Scientist: The target is a PAAR domain-containing protein: MSRPYITIGSPTTGGGKVITANRRFLINGKAIACVGDKATCPTHKTVATIIAGDNHMLVMGKAAAQHNSPLSCGCKCIADQSLTVGNN

The starting minibinder is: PSIDEIAKSKGFEFLAQHKLKDSNSTIYIYVNDKIERYLFFLDYGDGTPPKMLEAKDFSAFESMNQ

Here is the predicted structure of the unmutated complex.
Amino acid sequence: MSRPYITIGSPTTGGGKVITANRRFLINGKAIACVGDKATCPTHKTVATIIAGDNHMLVMGKAAAQHNSPLSCGCKCIADQSLTVGNN
Amino acid sequence: PSIDEIAKSKGFEFLAQHKLKDSNSTIYIYVNDKIERYLFFLDYGDGTPPKMLEAKDFSAFESMNQ
Repeated sequence: MSRPYITIGSPTTGGGKVITANRRFLINGKAIACVGDKATCPTHKTVATIIAGDNHMLVMGKAAAQHNSPLSCGCKCIADQSLTVGNN
Repeated sequence: PSIDEIAKSKGFEFLAQHKLKDSNSTIYIYVNDKIERYLFFLDYGDGTPPKMLEAKDFSAFESMNQ
């Protein structure tokens, strides 16, 4: 089962949210987040970086983040939309 | 002409690609920001002519991927 992609504003397991994304790739009006994008993390009191994603979906050369994509602080991204690409 | 040449002649720029697992197929995604539309190409990777679809939202990508 493919995991849904992450967009700007998506929550994290650390109580934060994704704060950067690629504005040219919109899913239901929200920009897709990729490896290298940032999320706030209240639990770790930091701004974390998305460190892994779907290597089969490259947006301007960067892997798209998915549900459970890891953050540099040890938390994970949580998808808040259902769009996915099958066969990943 | 190549997929890239066709897309650019229509005013689109490359945005993303999705390599389908377990096949030679790749979906290339182009965007024209001025008209807010996407152009998708399904390239089968085997000489078969690519499937092309123009749409205003990403749901077309899901149907092409089925």

Colleague: Every structure and outcome here is computed, not measured in an experiment.

Scientist: Is D33E predicted to weaken the binder's interaction with the target?

Colleague: No, the predicted interaction is essentially unaffected. Binder Asp33, in a loop, forms a salt bridge with target Arg24. The longer glutamate keeps that bridge and adds packing, without evident benefit. The starting design remains our template, the one each new candidate is made from.

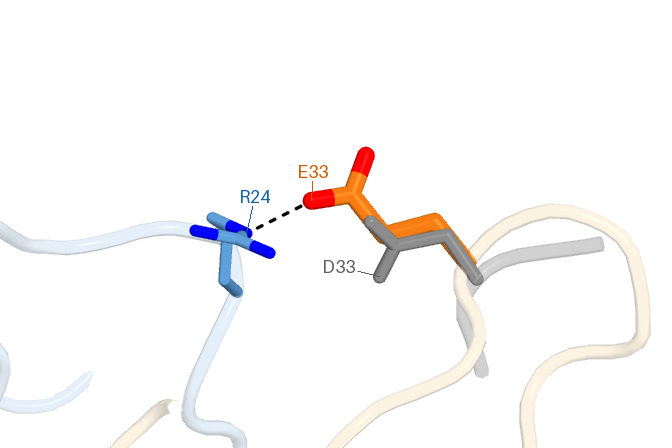
D33E beside target Arg24, with the old side chain gray, the new one orange and the target's residues blue. Here and below, any dashes link polar atoms that lie close in one sampled model; only those that persist from model to model count as bonds in the text.

Scientist: Is the F58D candidate a better predicted binder than the template?

Colleague: Yes, it's predicted to be better, and it becomes the template. In a binder loop, Phe58 rests against target Phe25 and Leu83. Aspartate instead touches target Ile27 and hydrogen-bonds to Thr84, while binder His18 loses its packing against target His56. The new polar bond may suit this spot better than aromatic bulk.

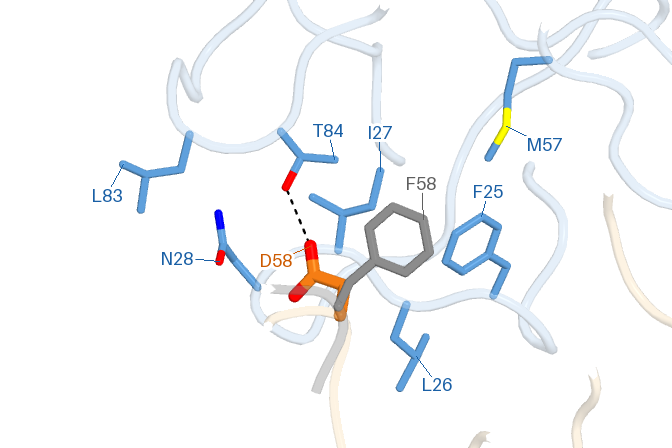
F58D near target Phe25, Ile27, Leu83 and Thr84.

Scientist: Does D33N strengthen the modelled binding?

Colleague: No, modelled binding gets weaker. Asparagine is close to aspartate in size but uncharged, and the salt bridge to target Arg24 dwindles to a glancing contact. Binder Tyr38 also comes away from target Phe25. The charge seems to matter, and Asp33 stays.

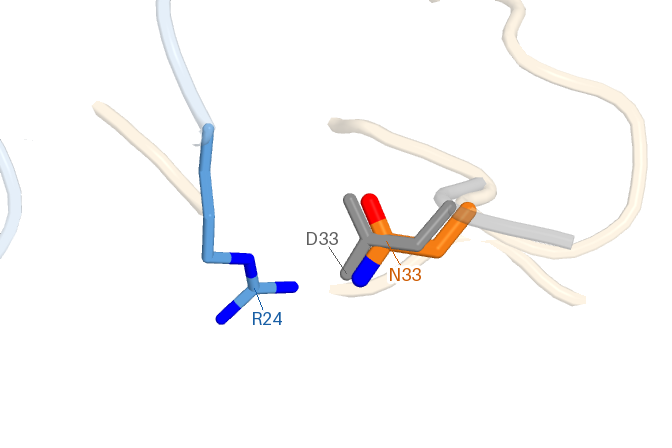
D33N beside target Arg24.

Scientist: Is E13D/A16L expected to weaken the interaction?

Colleague: Yes, it greatly weakens the predicted interaction. On the binder's first strand, Glu13 forms a salt bridge with target Arg24, and Ala16 sits against target Phe25 and Val59. The candidate has no reliable placement on the target. A shorter acid might reach poorly, or leucine might crowd the interface, but their effects can't be separated.

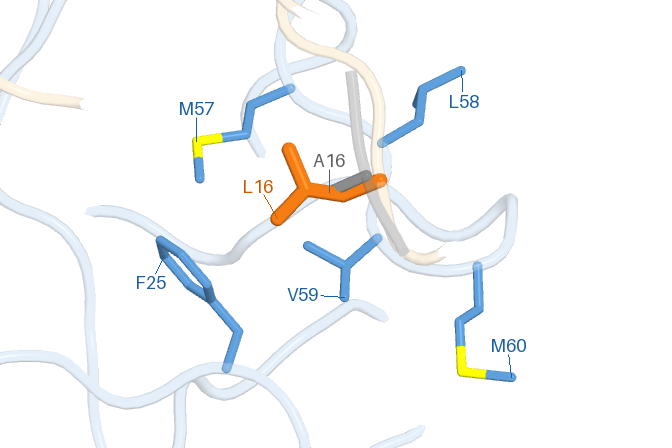
A16L near target Phe25 and Val59.

Scientist: Does Q17V/M52E give a better predicted binder than the template?

Colleague: Yes, it's the better binder by prediction, and both mutations carry forward. Binder Val17 keeps glutamine's backbone hydrogen bond with target Leu58 and adds packing against it. Valine favors strands, so it plausibly suits this pairing. Binder position 52, on the fourth strand, makes no lasting target contact either way, though neither mutation is tested alone.

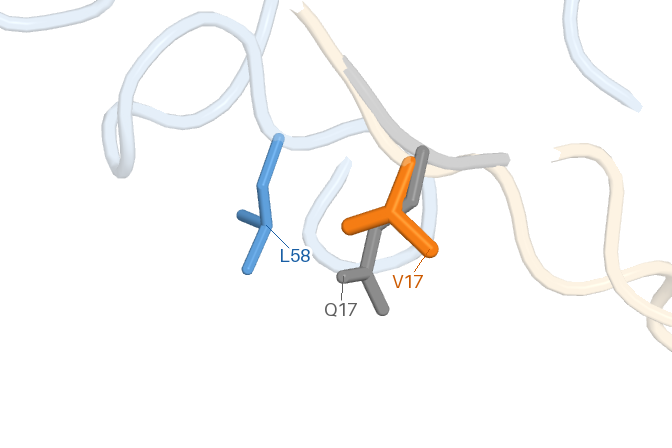
Q17V beside target Leu58.

Scientist: Does V17A strengthen the computed binding?

Colleague: No, computed binding gets much weaker. Binder Val17 both hydrogen-bonds to and leans against target Leu58, whereas the alanine candidate can't be placed with confidence. Alanine offers less hydrophobic surface and favors strands less, and either could contribute.

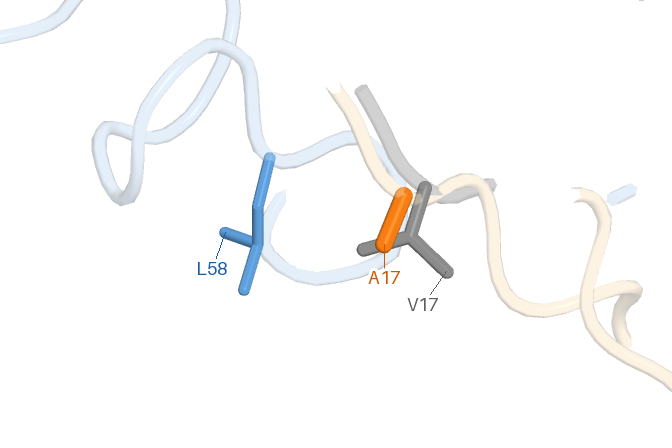
V17A beside target Leu58.

Scientist: Does D33P weaken the predicted interaction?

Colleague: Yes, it's predicted to weaken sharply. The salt bridge to target Arg24 disappears, and proline finds no stable contact. Binder His18 and Lys19 lose contacts with target His56, as does binder Lys21 with target Asn87, although binder Phe61 gains target Phe25 and Ile27. Besides removing the charge, proline may reshape the loop and shift the binder.

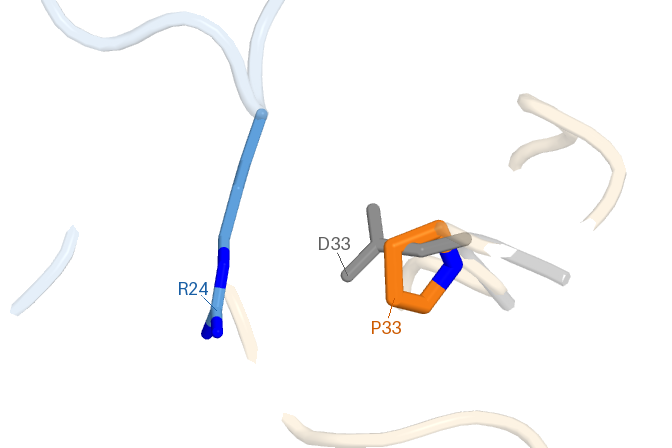
D33P beside target Arg24.

Scientist: Is the H18V/N65M candidate expected to bind better than the template?

Colleague: No, it's a far poorer predicted binder. Binder His18, on the first strand, and Asn65, on the second helix, hydrogen-bond to the target backbone at His56 and Val85, respectively. Both replacements lose those bonds and lie against Val85, with position 18 still touching target Met57. Binder Lys21 and Asp58 lose hydrogen bonds too. Extra hydrophobic contact apparently doesn't compensate, but neither mutation can be singled out.

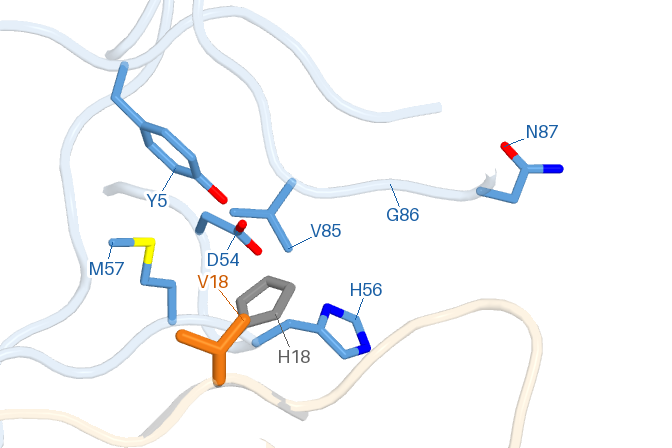
H18V near target His56, Met57 and Val85.

Scientist: Is E62V predicted to strengthen binding?

Colleague: Yes, it strengthens predicted binding and joins the template. On the binder's second helix, valine keeps glutamate's packing against target Leu83 and Thr84 but gives up its hydrogen bonds to Thr84. Binder Phe40 and Asp58 now meet target Phe25, with Asp58 leaving target Ile27. A compact, uncharged side chain may let this face settle better.

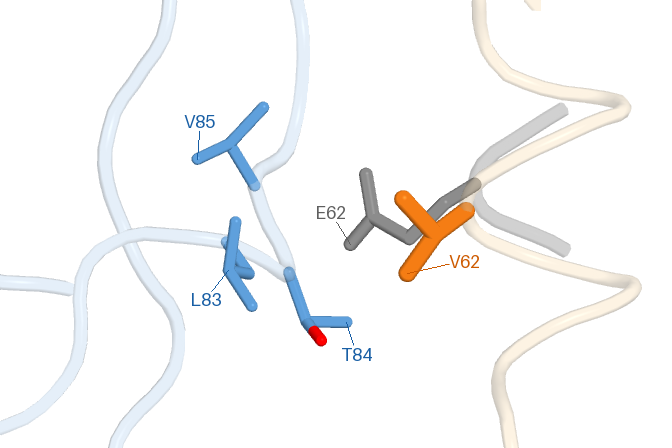
E62V near target Leu83, Thr84 and Val85.

Scientist: Does N65I weaken the modelled interaction?

Colleague: Yes, the modelled interaction weakens. Binder Asn65 hydrogen-bonds to the backbone of target Val85, while isoleucine's nonpolar side chain can only rest against that residue. This suggests the bond is worth more than the packing, and Asn65 stays.

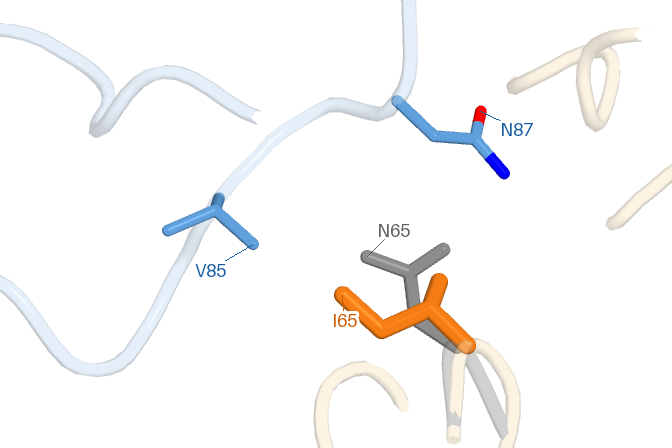
N65I near target Val85 and Asn87.

Scientist: On this template, does D33E make a better predicted binder?

Colleague: No, they're predicted to be on par. Glutamate again keeps the salt bridge and adds packing against target Arg24, while binder Asp58 regains target Ile27. Either acid seems to serve, and the template keeps Asp33.

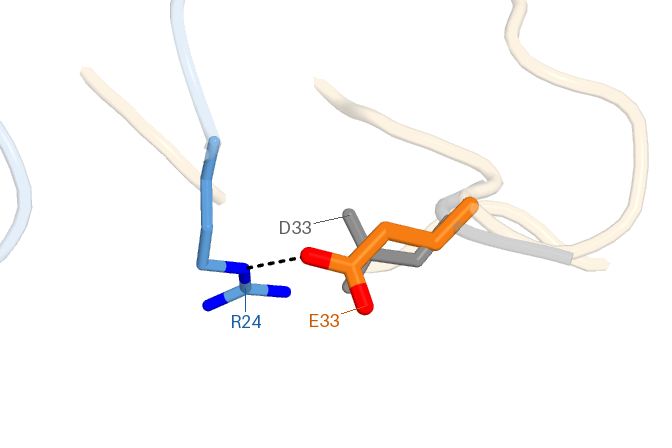
D33E beside target Arg24.

Scientist: Is D58M expected to strengthen binding?

Colleague: No, binding is expected to weaken. Methionine still touches target Phe25 but loses aspartate's hydrogen bond to target Thr84. Among other shifts, binder His18 loses the hydrogen bond it makes to target Tyr5 in this template. As with the original phenylalanine, a hydrophobic side chain seems a poor substitute for a polar one here.

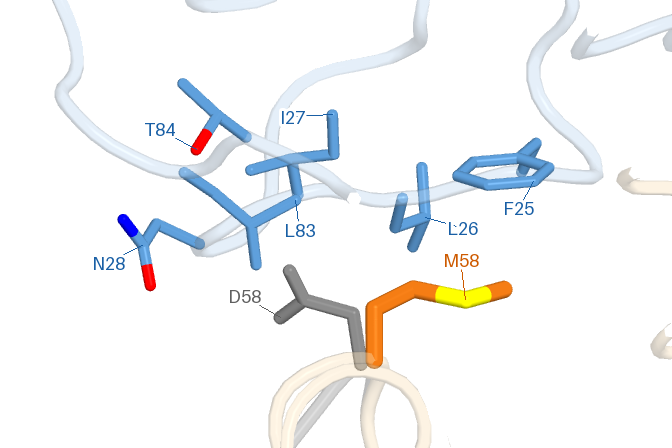
D58M near target Phe25 and Thr84.

Scientist: Does L15W weaken the computed interaction?

Colleague: Yes, the computed interaction is far weaker. Binder Leu15, on the first strand, nestles among target Arg24, Phe25 and Met60, and pairs its backbone with Met60. With tryptophan, no dependable bound arrangement emerges, perhaps because its rings are too large for the space.

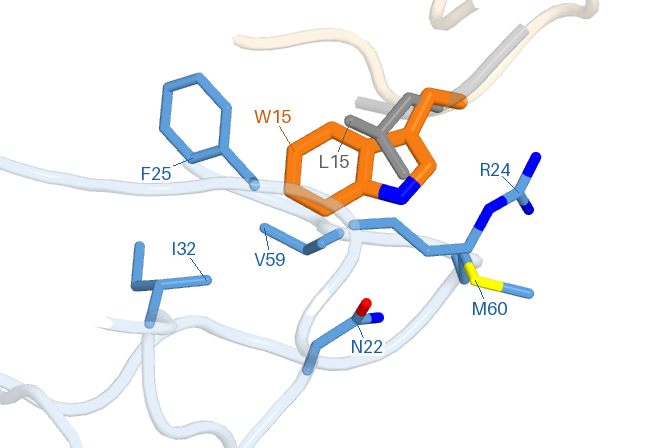
L15W laid onto the earlier design's pose, near target Arg24, Phe25 and Met60.

Scientist: Is the V62Q candidate a better predicted binder than the template?

Colleague: No, the predictions put them level, so Val62 stays. Glutamine keeps the packing against target Leu83 and Thr84 and adds a hydrogen bond to Thr84. Since it resembles glutamate without the charge, valine's earlier gain may owe more to removing that charge than to being compact.

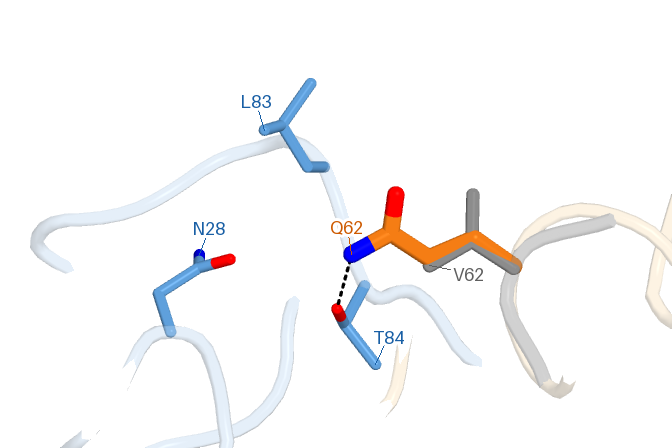
V62Q near target Asn28, Leu83 and Thr84.

Scientist: Does E13P strengthen predicted binding?

Colleague: No, predicted binding gets far weaker. Proline can't reproduce binder Glu13's salt bridge to target Arg24, and it may distort the first strand. The candidate's placement is too uncertain to tell which matters more.

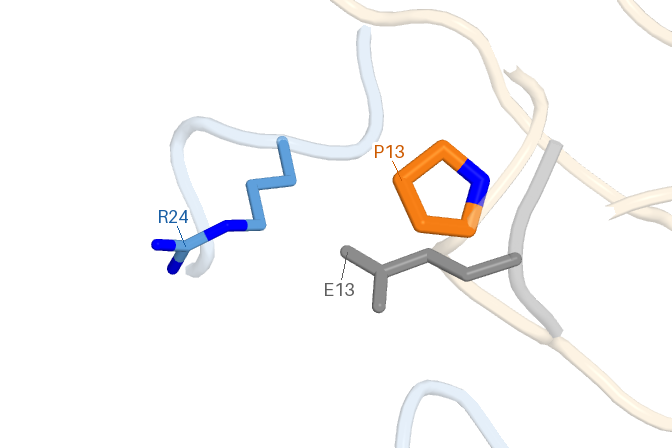
E13P beside target Arg24.

Scientist: Is K19P predicted to weaken the interaction?

Colleague: Yes, the predicted loss is large. Binder Lys19, on the first strand, touches target His56 and shares a backbone hydrogen bond with it. Proline keeps the touch but loses the bond, and it has no amide hydrogen to donate. Neighboring binder His18 trades its bond to target Tyr5 for contacts with target Gly86 and Asn87, suggesting that the strand pairing is disturbed.

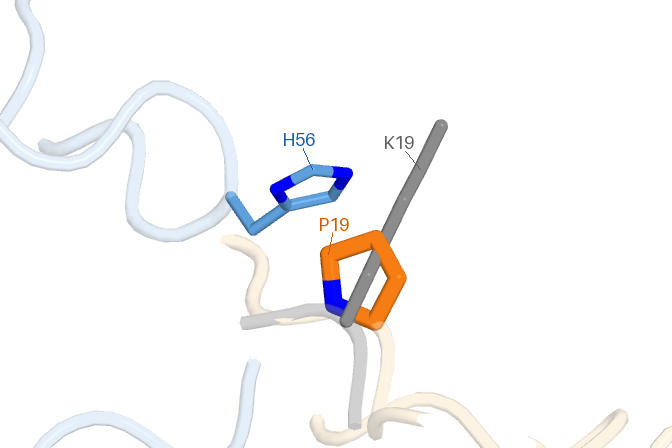
K19P beside target His56.

Scientist: Is the H18Y/D58F candidate expected to bind better than the template?

Colleague: No, it's predicted to be much poorer. Binder Tyr18 swaps histidine's bond to target Tyr5 for one to the backbone of target Val85, and packs more widely. Binder Phe58 spreads over target Phe25, Met57, Leu83 and Val85 but lacks the bond to Thr84. That fits the earlier preference for Asp58, though each mutation's share is unknown.

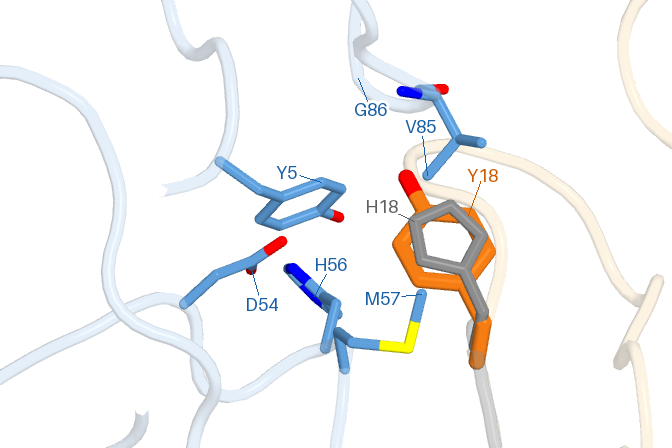
H18Y near target Tyr5, His56, Met57 and Val85.

Scientist: Does V62F strengthen the modelled binding?

Colleague: No, modelled binding drops steeply. Phenylalanine keeps valine's contacts with target Leu83 and Thr84 and also reaches Val85, but binder Phe40 and Asp58 both lose target Phe25. The ring may prop the binder away from that patch.

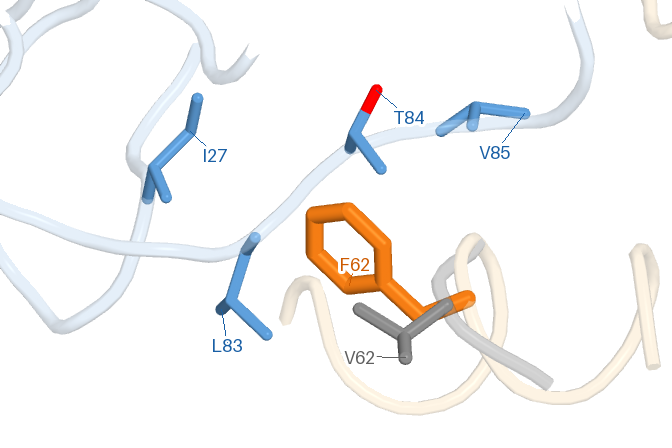
V62F near target Leu83, Thr84 and Val85.

Scientist: Does L15I/A16Y weaken the predicted interaction?

Colleague: Yes, it's predicted to weaken severely. Binder Leu15 fits against target Arg24, Phe25 and Met60, and binder Ala16 against target Val59, but this candidate has no trustworthy placement. Isoleucine's different branching, tyrosine's bulk or both could spoil the fit.

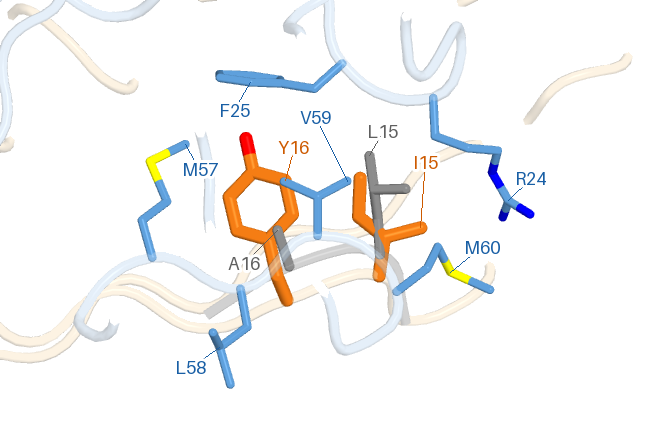
L15I/A16Y near target Arg24, Phe25, Val59 and Met60.

Scientist: Which design comes out best overall?

Colleague: The one carrying Q17V/M52E/F58D/E62V. It's predicted to bind far better than the starting design, with a confidently modelled interface: PSIDEIAKSKGFEFLAVHKLKDSNSTIYIYVNDKIERYLFFLDYGDGTPPKELEAKDDSAFVSMNQ

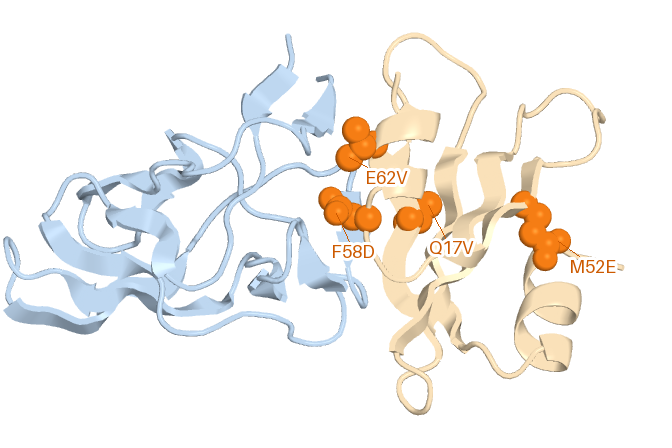
The whole final complex, with the target pale blue, the binder pale orange and side chains that differ from the start as orange spheres.

Scientist: What does this target want from a binder?

Colleague: The predictions favor a binder strand whose positions 15, 17 and 19 pair with the backbone of target Met60, Leu58 and His56. Along that strand, they favor leucine at 15, a small residue at 16, valine at 17 and histidine at 18, although 16 and 18 are only tested in double mutations. Acids at binder positions 13 and 33 engage target Arg24, with aspartate or glutamate serving at 33.

Binder Ile29, Tyr38 and Phe40 cover target Phe25, and binder Phe61 meets target Tyr5, Met57 and Thr84, though none of these is varied. Nearby, the predictions favor binder Asp58 bonding to target Thr84, an uncharged valine or glutamine at 62, and binder Asn65 bonding to the backbone of target Val85.

They argue against proline at binder positions 13, 19 or 33, losing the charge at 33, trimming Val17, and extra bulk at 15, 62 and probably 16. They also disfavor trading the hydrogen bonds at 58 and 65 for hydrophobic contact.